Researcher: A glutamate on a strand of the target, an SMI1/KNR4 family protein from Streptomycetaceae, meets a histidine, an isoleucine and an arginine of our 93-residue helical minibinder.

The target sequence is: MDAHLTRLFALLGPASGPGAAAEDWQRMEAELGVTLPADLKARTERYAPVRLNGSVHLSNPSTEANGLGPYICETVEAYRDCEFTEENFPGFAEQPAFGGPYGLIPVSGTPHGEHVFLHRGPGDGDWSVVVYAGADEEFHRYPMSFAEWLRRYLDGESVAGPGSAQVVPGPVRIEDLPTRPGAAASTERLGPPR

The starting binder, our first reference, is: SELSELIHEVIRLFIEVQGADDDEEREEVFDKLDELAEELEELGSDAAERLRELVEEFVERFRRSSPSYDEDPHRAYLRFWRELKRIRREDRQ

The predicted pose of the binder on its target:
């Protein structure tokens, strides 16, 4: 098992359902024309949709509310309409597309104007995390897996744009989000002690 | 430019609304957005007027109906962000 994924499970605690089903990943990926990395899937198969530390919102392909498919579709559409230029992509050799087999695929966002994308270009064997930092209006690449990125983010490291480090002391706060439209408000719990 | 600086301020205030956990803090941010809309009215350009209208739409949508943690406020924010970029682009021409 990936060491970062193992660390994430230690931070998030025992599996809590409903987690994503394998066939729902296949259906969503086929419908959207995207491919997503195995570590994202492994994490998402253990947990219902959640918000972590009042910040990162993690959807699920298997739930009617907080569904990852609609999230990706709507976010890609919005980003394609924004007409970004090279000024928004400092340090990138080439401006990537949004969505598609080799584009930026949005998988999370925060209440601080950030969107978190996963990216693997046509000649690139490894995944990267790309964060749009709305306050800076810039995309920042972090050459690491989703599991590593999320672990570092939860550890308070600066991986969501320059100066984004934010230490949240104590166990991870976990909000279990509704899985159906009209369901009761989210419930909150704590992960294990660090 | 002066409008460019106000666009950045709008961005900061939209983010502050999303991150506020306290009704008093949140209301203070909306008061600042109201003041900014008055500043935009004084500028009088077509771009400033469109930004003022966008700010007022944001306030109308969110002042009394806070997005819950059960919703993804970033989609709503992203739509307003898209319009801000259009205003900035058109003004630069």
């Amino acid at each position: 098992m990936d060491a970062h994924l193992t660390r994430l499970f230690a931070l998030l605690g025992p599996a809590s359902g409903p987690g994503a089903a394998a066939e729902d990943w296949q259906r969503m990926e086929a419908e959207l024309g995207v491919t997503l990395p195995a570590d994202l899937k492994a994490r998402t198969e253990r947990y219902a949709p959640v918000r972590l530390n009042g910040s990162v919102h993690l959807s699920n392909p298997s739930t009617e509310a907080n569904g990852l498919g609609p999230y990706i579709c709507e976010t890609v559409e919005a980003y394609r309409d924004c007409e970004f230029t090279e000024e928004n992509f400092p340090g990138f050799a080439e401006q990537p597309a949004f969505g598609g087999p080799y584009g930026l695929i949005p998988v999370s966002g925060t209440p601080h104007g950030e969107h978190v994308f996963l990216h693997r270009g046509p000649g690139d064997g490894d995944w990267s995390v790309v964060v749009y930092a709305g306050a800076d209006e810039e995309f920042h690449r972090y050459p690491m897996s989703f599991a590593e990125w999320l672990r570092r983010y939860l550890d308070g490291e600066s991986v969501a744009g320059p100066g984004s480090a934010q230490v949240v002391p104590g166990p991870v706060r976990i909000e279990d989000l509704p899985t159906r439209p009209g369901a009761a408000a989210s419930t909150e719990r704590l992960g294990p002690p660090r | 430019s002066e409008l460019s600086e106000l666009i950045h301020e709008v961005i900061r205030l939209f983010i502050e609304v999303q991150g506020a956990d306290d009704d008093e803090e949140r209301e203070e941010v909306f008061d600042k957005l109201d003041e900014l809309a008055e500043e935009l009215e004084e500028l009088g350009s077509d771009a400033a007027e469109r930004l003022r209208e966008l700010v007022e739409e944001f306030v109308e949508r969110f002042r009394r109906s806070s997005p819950s943690y059960d919703e993804d406020p970033h989609r709503a924010y992203l739509r307003f962000w898209r319009e801000l970029k259009r205003i900035r682009r058109e003004d630069r021409q």

Modeller: That is target Glu137, contacted by binder His8 and Ile11 from helix 1 and Arg88 from helix 4. Helix 4 also runs along an acidic target helix bearing Glu74, Glu77 and Asp81. All structures and outcomes here are computed predictions, untested by experiment.

Researcher: Would the binder mutant Asp21Glu + Lys85His bind any differently from the reference?

Modeller: Yes, it is predicted to bind more strongly, and becomes the reference. On helix 4, Lys85 only grazes target Cys82, Phe84 and Glu137, whereas histidine settles against Cys82. Its compact ring may suit that loop better than a flexible, charged chain. Binder Leu78 and Arg82 also gain packing, while Ile11 loses it. Loop position 21 makes no lasting contact in either form, but neither substitution is tested alone.

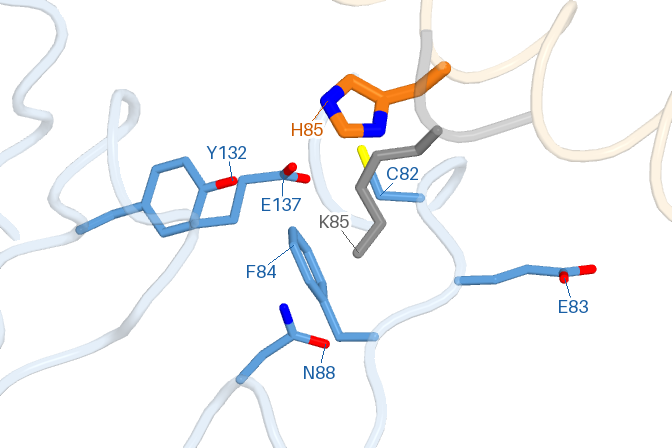
Binder Lys85His, with the old side chain gray, the new one orange and target residues blue, including Cys82, Phe84 and Glu137. Here and below, any dashes link polar atoms that lie close in one sampled model; the text follows the consensus of the predictions, so the two can differ.

Researcher: Does Arg82Met + Arg88Phe hold the target more firmly than the reference does?

Modeller: No, far less firmly in the model. On helix 4, Arg82 forms salt bridges with target Glu77 and Asp81, and Arg88 with Glu137. Methionine instead lies against target Ala78 and Tyr79, and phenylalanine against Ala135 and Glu137. The binder shifts, and its His8 loses a hydrogen bond to Glu137. Nonpolar contact seems a poor exchange for these charge pairs.

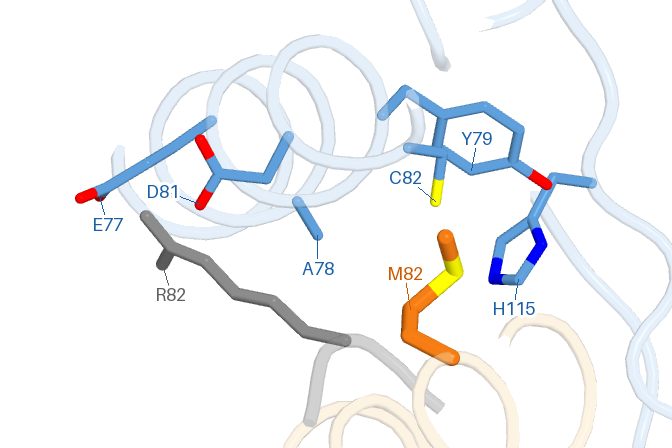
Binder Arg82Met among target Glu77, Ala78, Tyr79 and Asp81.

Researcher: Is Arg82Val alone enhancing, neutral or detrimental for affinity?

Modeller: Detrimental, by prediction. Valine touches target Ala78, Tyr79 and Cys82 but cannot pair with the acids. The binder again shifts, costing helix 1 the His8 hydrogen bond and Ile15's contact with target Gly113 and Gly134. In this reference, Arg82 may help keep the whole interface aligned.

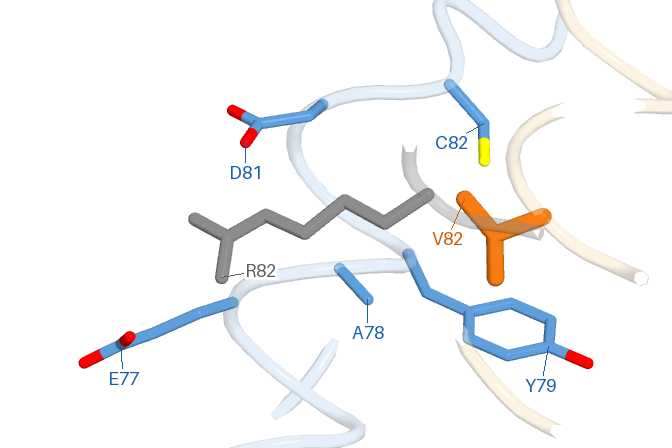
Binder Arg82Val beside target Glu77, Ala78, Tyr79, Asp81 and Cys82.

Researcher: Gain, loss or no change from Asp70Asn + Arg82Val?

Modeller: A large predicted loss. Binder loop residue Asp70 hydrogen-bonds to the backbone of target Gly182, while asparagine finds no stable partner. Valine rests on target Ala78 and Cys82 without the salt bridges, and the pose slips. The drop exceeds that for valine alone, suggesting Asp70Asn adds a cost here.

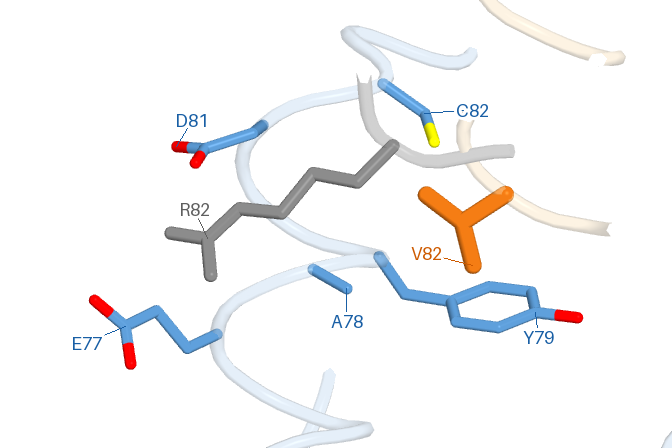
Binder Arg82Val with target Glu77, Ala78, Asp81 and Cys82.

Researcher: What does Ser4Asp do to affinity for the target?

Modeller: It leaves computed affinity about the same, so the reference stands. Neither side chain at this helix 1 position engages the target. Binder Leu78 loses contact with target Thr75, and Arg82 its salt bridge to target Glu77, so those particular interactions appear dispensable.

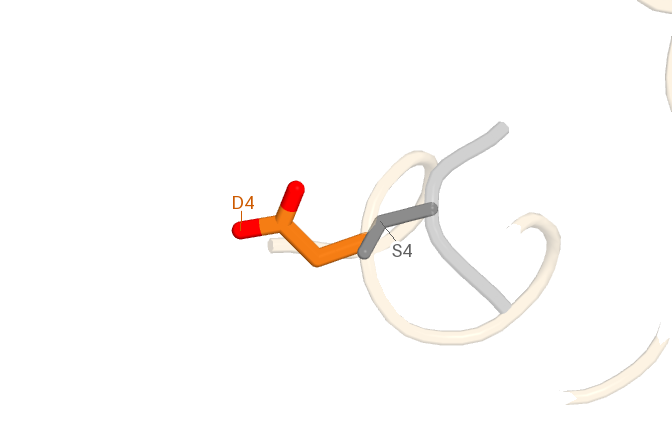
Binder Ser4Asp, with no target residue near enough to draw.

Researcher: Is binding preserved in the Trp81Met mutant?

Modeller: Preserved and improved, the model predicts, making this the reference. On helix 4, tryptophan covers target Tyr79, Cys82, Phe84 and Tyr132; methionine keeps only Tyr79 and Cys82. As the pose adjusts, binder Ile11 regains target Glu137 and His85 hydrogen-bonds to the backbone of target Glu83, although binder Arg86 loses its salt bridge to Asp81. A slimmer, flexible side chain may let its neighbours seat better.

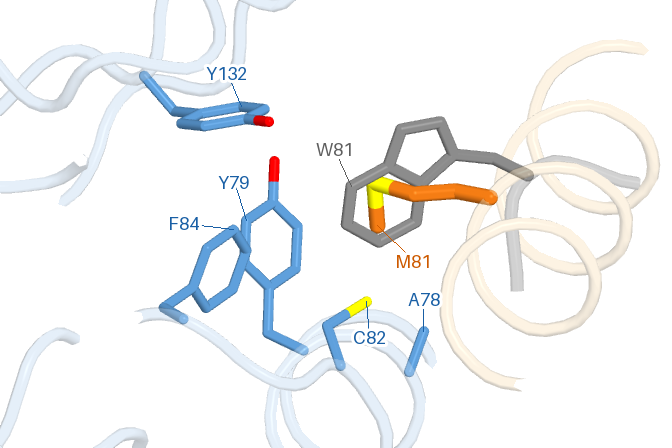
Binder Trp81Met near target Tyr79, Cys82, Phe84 and Tyr132.

Researcher: Would Arg88Tyr make the binder bind any differently?

Modeller: Yes, it is expected to bind far more weakly. Tyrosine cannot reproduce arginine's salt bridge to target Glu137, and the model no longer places the binder reliably, so new contacts cannot be described. This single substitution suggests that the charge pair is an important anchor.

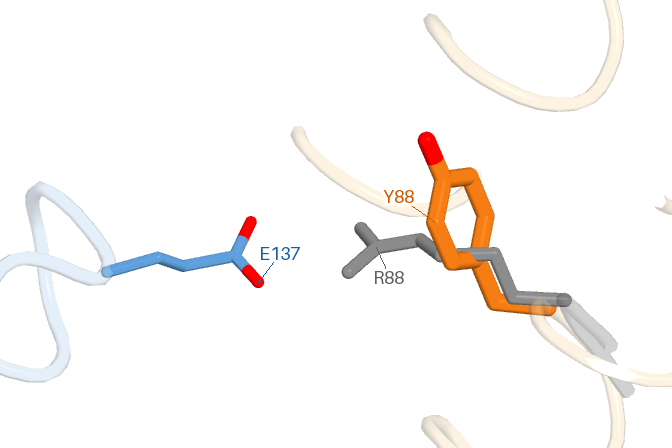
Binder Arg88Tyr near target Glu137, with the mutant overlaid on the earlier design's pose.

Researcher: I'm curious whether Leu78Ile leaves the target more firmly bound.

Modeller: No, less firmly, by prediction. Leu78, on helix 4, nestles against target Glu74, Thr75 and Ala78. Isoleucine exchanges Glu74 for target His115, and binder His74 loses its hydrogen bond to that histidine. Branching nearer the backbone may disturb the fit, and a new bond from binder His8 to the backbone of target Ala135 apparently fails to compensate.

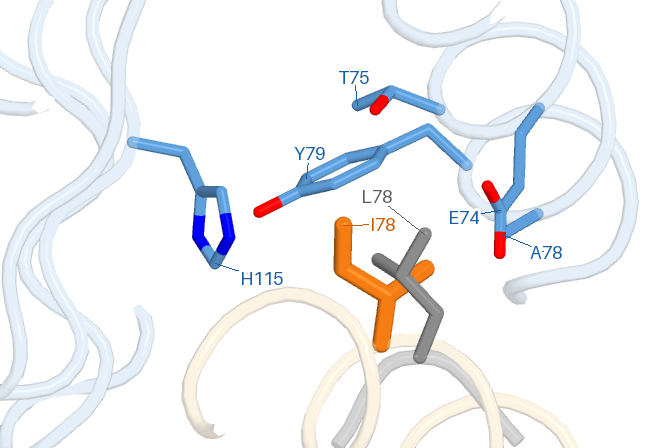
Binder Leu78Ile among target Glu74, Thr75, Ala78 and His115.

Researcher: How would you classify Arg12Lys + Pro73Thr: enhancing, neutral or detrimental?

Modeller: Enhancing for modelled affinity, and both substitutions join the reference. Position 12 on helix 1 just brushes target Ala135 either way, and position 73 on helix 4 stays off the target. Nearby, however, binder Tyr69 gains a backbone hydrogen bond to target Arg51 and packing against Pro111, while binder Glu71 reaches target Ala65. Replacing the rigid proline might let this stretch settle, but the two effects cannot be separated.

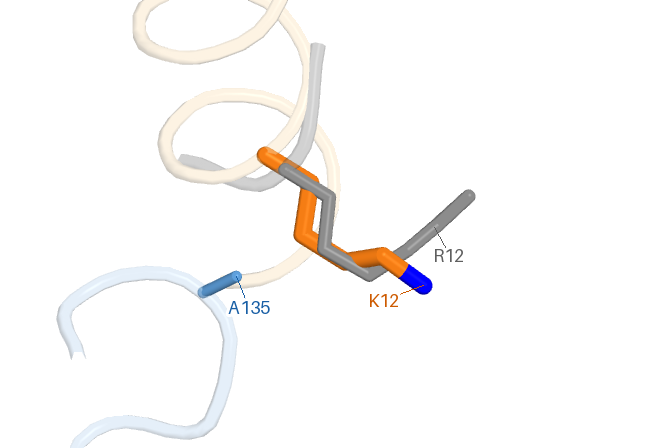
Binder Arg12Lys beside target Ala135.

Researcher: Gain, loss or no change from Val17Ala?

Modeller: Essentially no change in predicted binding, and it is not carried forward. Neither valine nor alanine at this helix 1 site has a persistent target contact, which probably explains the tolerance.

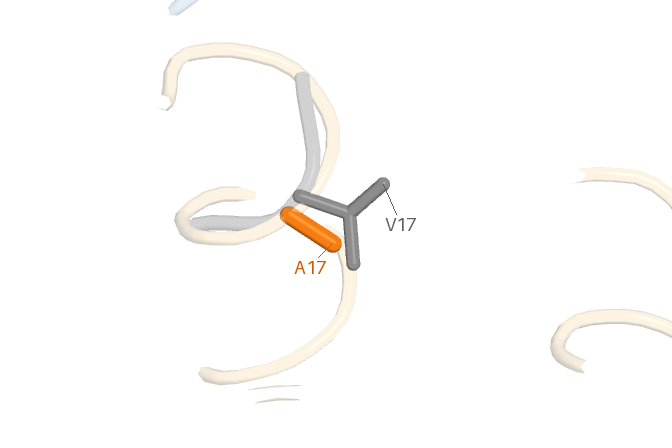
Binder Val17Ala, with no target residue within drawing range.

Researcher: What does Asp46Pro + Arg82Val do to affinity?

Modeller: It leaves predicted affinity about level, and the reference stays. Position 46 on helix 3 is out of contact before and after. Valine keeps packing against target Ala78 and Asp81, but the salt bridges from binder Arg82 and Arg86 to Asp81 disappear. Binder His85 loses its hydrogen bond, while Arg89 gains one to the backbone of target Cys82. The contacts do not clearly explain why valine is tolerated here; the changed reference or the proline could matter.

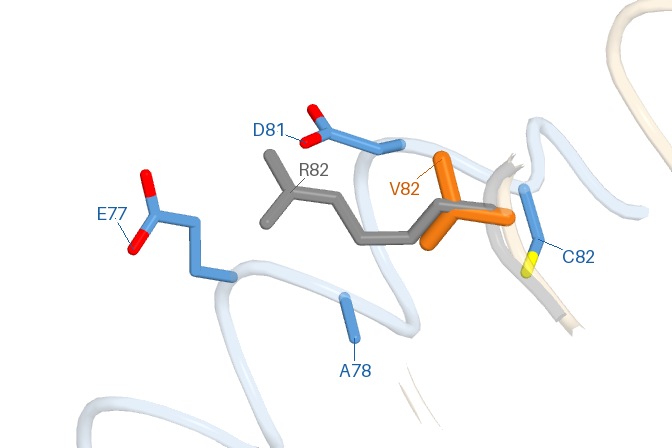
Binder Arg82Val facing target Glu77, Ala78, Asp81 and Cys82.

Researcher: Is binding preserved with Ala37Met + Arg82Val?

Modeller: No, it is greatly reduced in the model. Position 37 on helix 2 engages nothing on the target in either form. Valine gives up the Asp81 salt bridge and lies against target Ala78, Tyr79 and Cys82. The binder shifts, and its His8 and Ile11 leave target Glu137. Across the valine mutants, losses coincide with a shifted pose, suggesting that removing Arg82 makes slipping easier without making it inevitable.

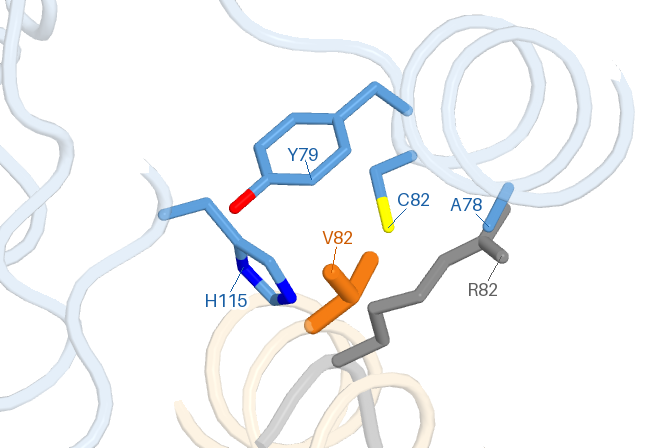
Binder Arg82Val near target Ala78, Tyr79, Cys82 and His115, with the old binder overlaid on the new pose.

Researcher: Would Asp31Ala + Arg89Ala bind any differently from the reference?

Modeller: No, essentially no differently as computed, so neither is kept. Position 31 on helix 2 has no regular target partner either way. Arg89 on helix 4 hydrogen-bonds to the backbone of target Asp81 and leans on Glu83, whereas alanine merely skims Glu83. Those arginine contacts seem to contribute little.

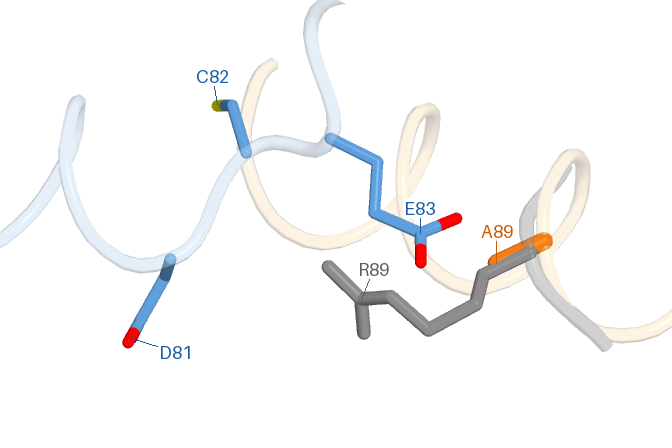
Binder Arg89Ala beside target Asp81, Cys82 and Glu83.

Researcher: Is the target held more firmly with Arg75Lys + Arg89His?

Modeller: No, about as firmly, by prediction, and the reference is unchanged. Lysine at 75, on helix 4, retains arginine's packing and salt bridge with target Glu74, so either positive side chain appears adequate. His89 stays against target Glu83 and hydrogen-bonds to it in place of the Asp81 backbone.

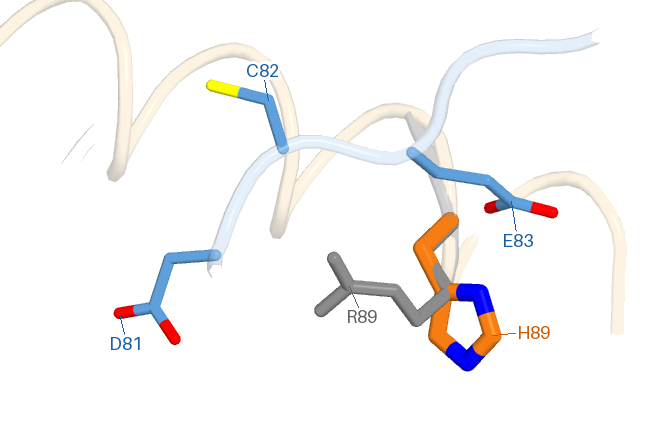
Binder Arg89His with target Asp81, Cys82 and Glu83.

Researcher: Classify Gln18Trp + Arg82Asn: enhancing, neutral or detrimental?

Modeller: Detrimental to computed affinity. On helix 1, tryptophan presses against target Pro111, which glutamine hardly reaches. Asn82 contacts target Ala78 and hydrogen-bonds to its backbone, but gives up Glu77 and the Asp81 salt bridge. A short, neutral side chain may serve this acidic patch less well, though the tryptophan could share the blame.

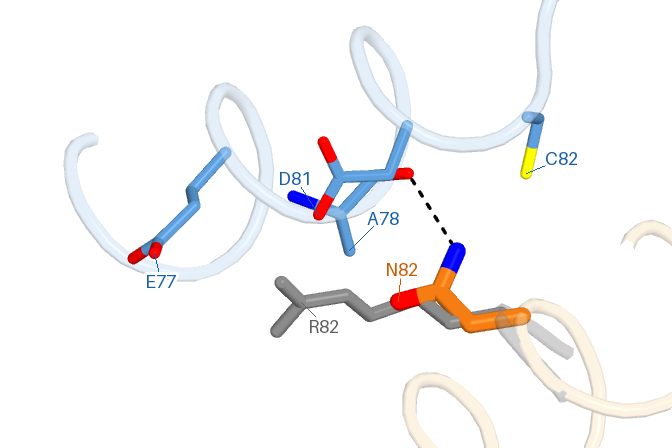
Binder Arg82Asn among target Glu77, Ala78, Asp81 and Cys82.

Researcher: Gain, loss or no change from Met81Val + Arg89Leu?

Modeller: A loss of predicted affinity. Met81 in this reference only grazes target Cys82, as does valine. Leu89 keeps contact with target Glu83 but lacks the bond to the Asp81 backbone. Binder His74 switches its hydrogen bond from target His115 to Thr75, and Leu78 leaves target Glu74. Since position 89 tolerates alanine and histidine, suspicion falls on valine, a poorer helix former, but it is not tested alone.

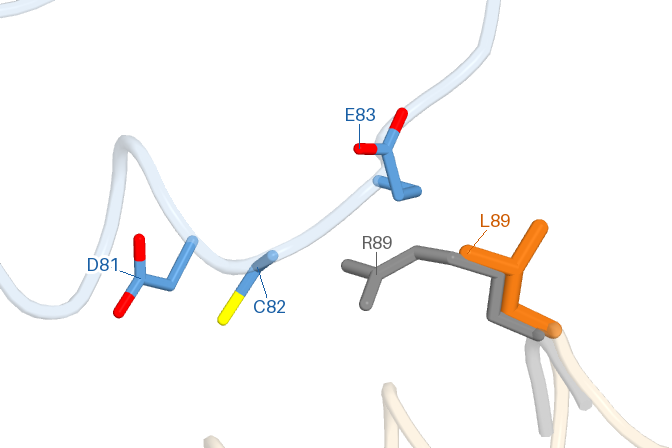
Binder Arg89Leu near target Asp81, Cys82 and Glu83.

Researcher: What does His8Tyr + Leu78His do to affinity?

Modeller: It sharply reduces predicted affinity. His8 loses its hold on target Glu137, and Leu78 its seat on target Glu74, Thr75 and Ala78. The binder adopts a different pose, with Tyr8 on target Ala93 and His78 against target Pro90, Glu138 and His140. A bulkier ring at 8, a polar one at 78, or both may be incompatible with the original fit.

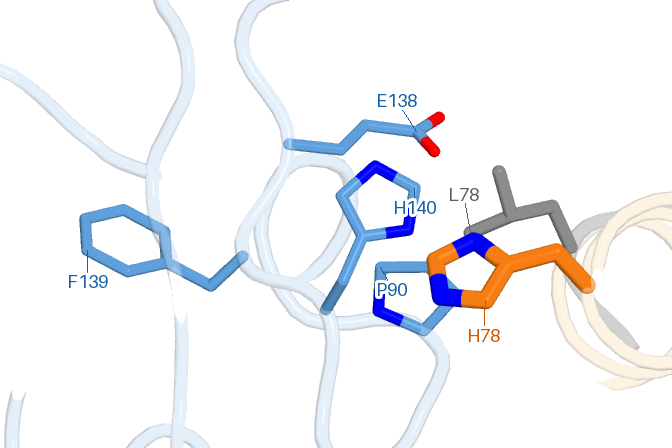
Binder Leu78His near target Pro90, Glu138, Phe139 and His140, with the old binder overlaid on the new pose.

Researcher: Is binding preserved in Arg75Gln + Arg82Phe?

Modeller: No, it is predicted to fall steeply. The arginines pair with target Glu74 and Asp81, respectively, and both replacements are uncharged. No dependable arrangement emerges for the mutant. Plausibly, too little positive charge remains facing the acidic helix.

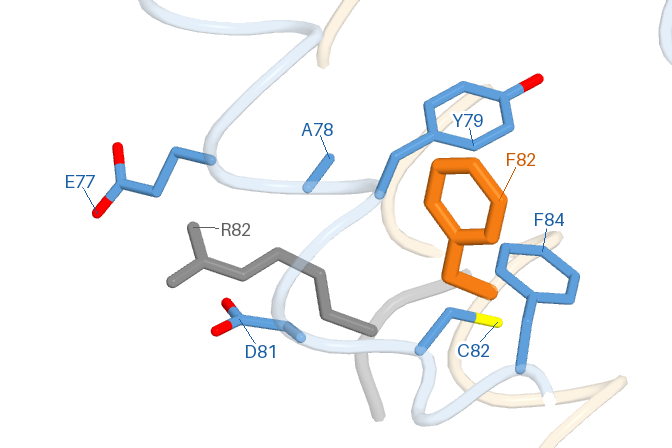
Binder Arg82Phe with target Glu77, Ala78, Tyr79, Asp81 and Phe84.

Researcher: Which design comes out best overall?

Modeller: The one carrying Arg12Lys + Asp21Glu + Pro73Thr + Trp81Met + Lys85His. It is predicted to bind far better than the starting binder, with a confidently modelled interface.

Its sequence is: SELSELIHEVIKLFIEVQGAEDDEEREEVFDKLDELAEELEELGSDAAERLRELVEEFVERFRRSSPSYDEDTHRAYLRFMRELHRIRREDRQ

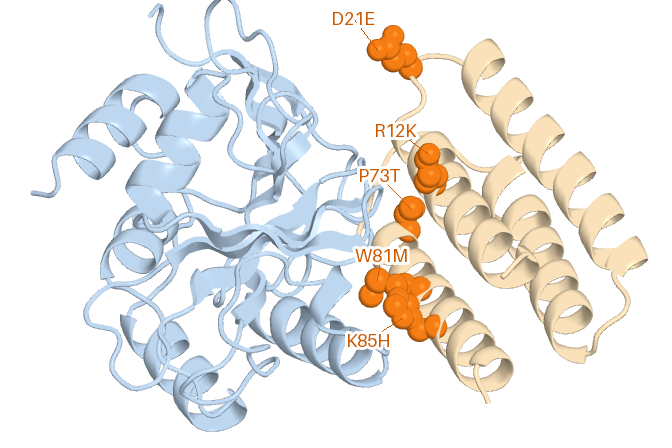
The whole final complex, with the target pale blue, the binder pale orange and side chains that differ from the start as orange spheres.

Researcher: What does this target want from a binder?

Modeller: The predictions favor positive side chains on helix 4 facing the target's acids: Arg88 for Glu137, arginine or lysine at 75 for Glu74, and Arg82, accompanied by Arg86, for Asp81. Between them, they favor leucine at 78 against the target helix and methionine over tryptophan at 81. The best design also sets His85 against target Cys82 and Phe84, and bonds His74 to target His115. On helix 1, His8 and Ile11 meet Glu137 while nonpolar Ile15 covers target Gly113 and Gly134, and the binder's Tyr69 loop reaches target Arg51 and Pro111.

Binder positions 4, 17, 31 and 89 appear tolerant. The predictions disfavor an aromatic residue at 88, isoleucine at 78 and most mutants lacking Arg82. Above all, they argue against trading charge pairs for nonpolar packing, especially when the binder shifts and helix 1 loses contact.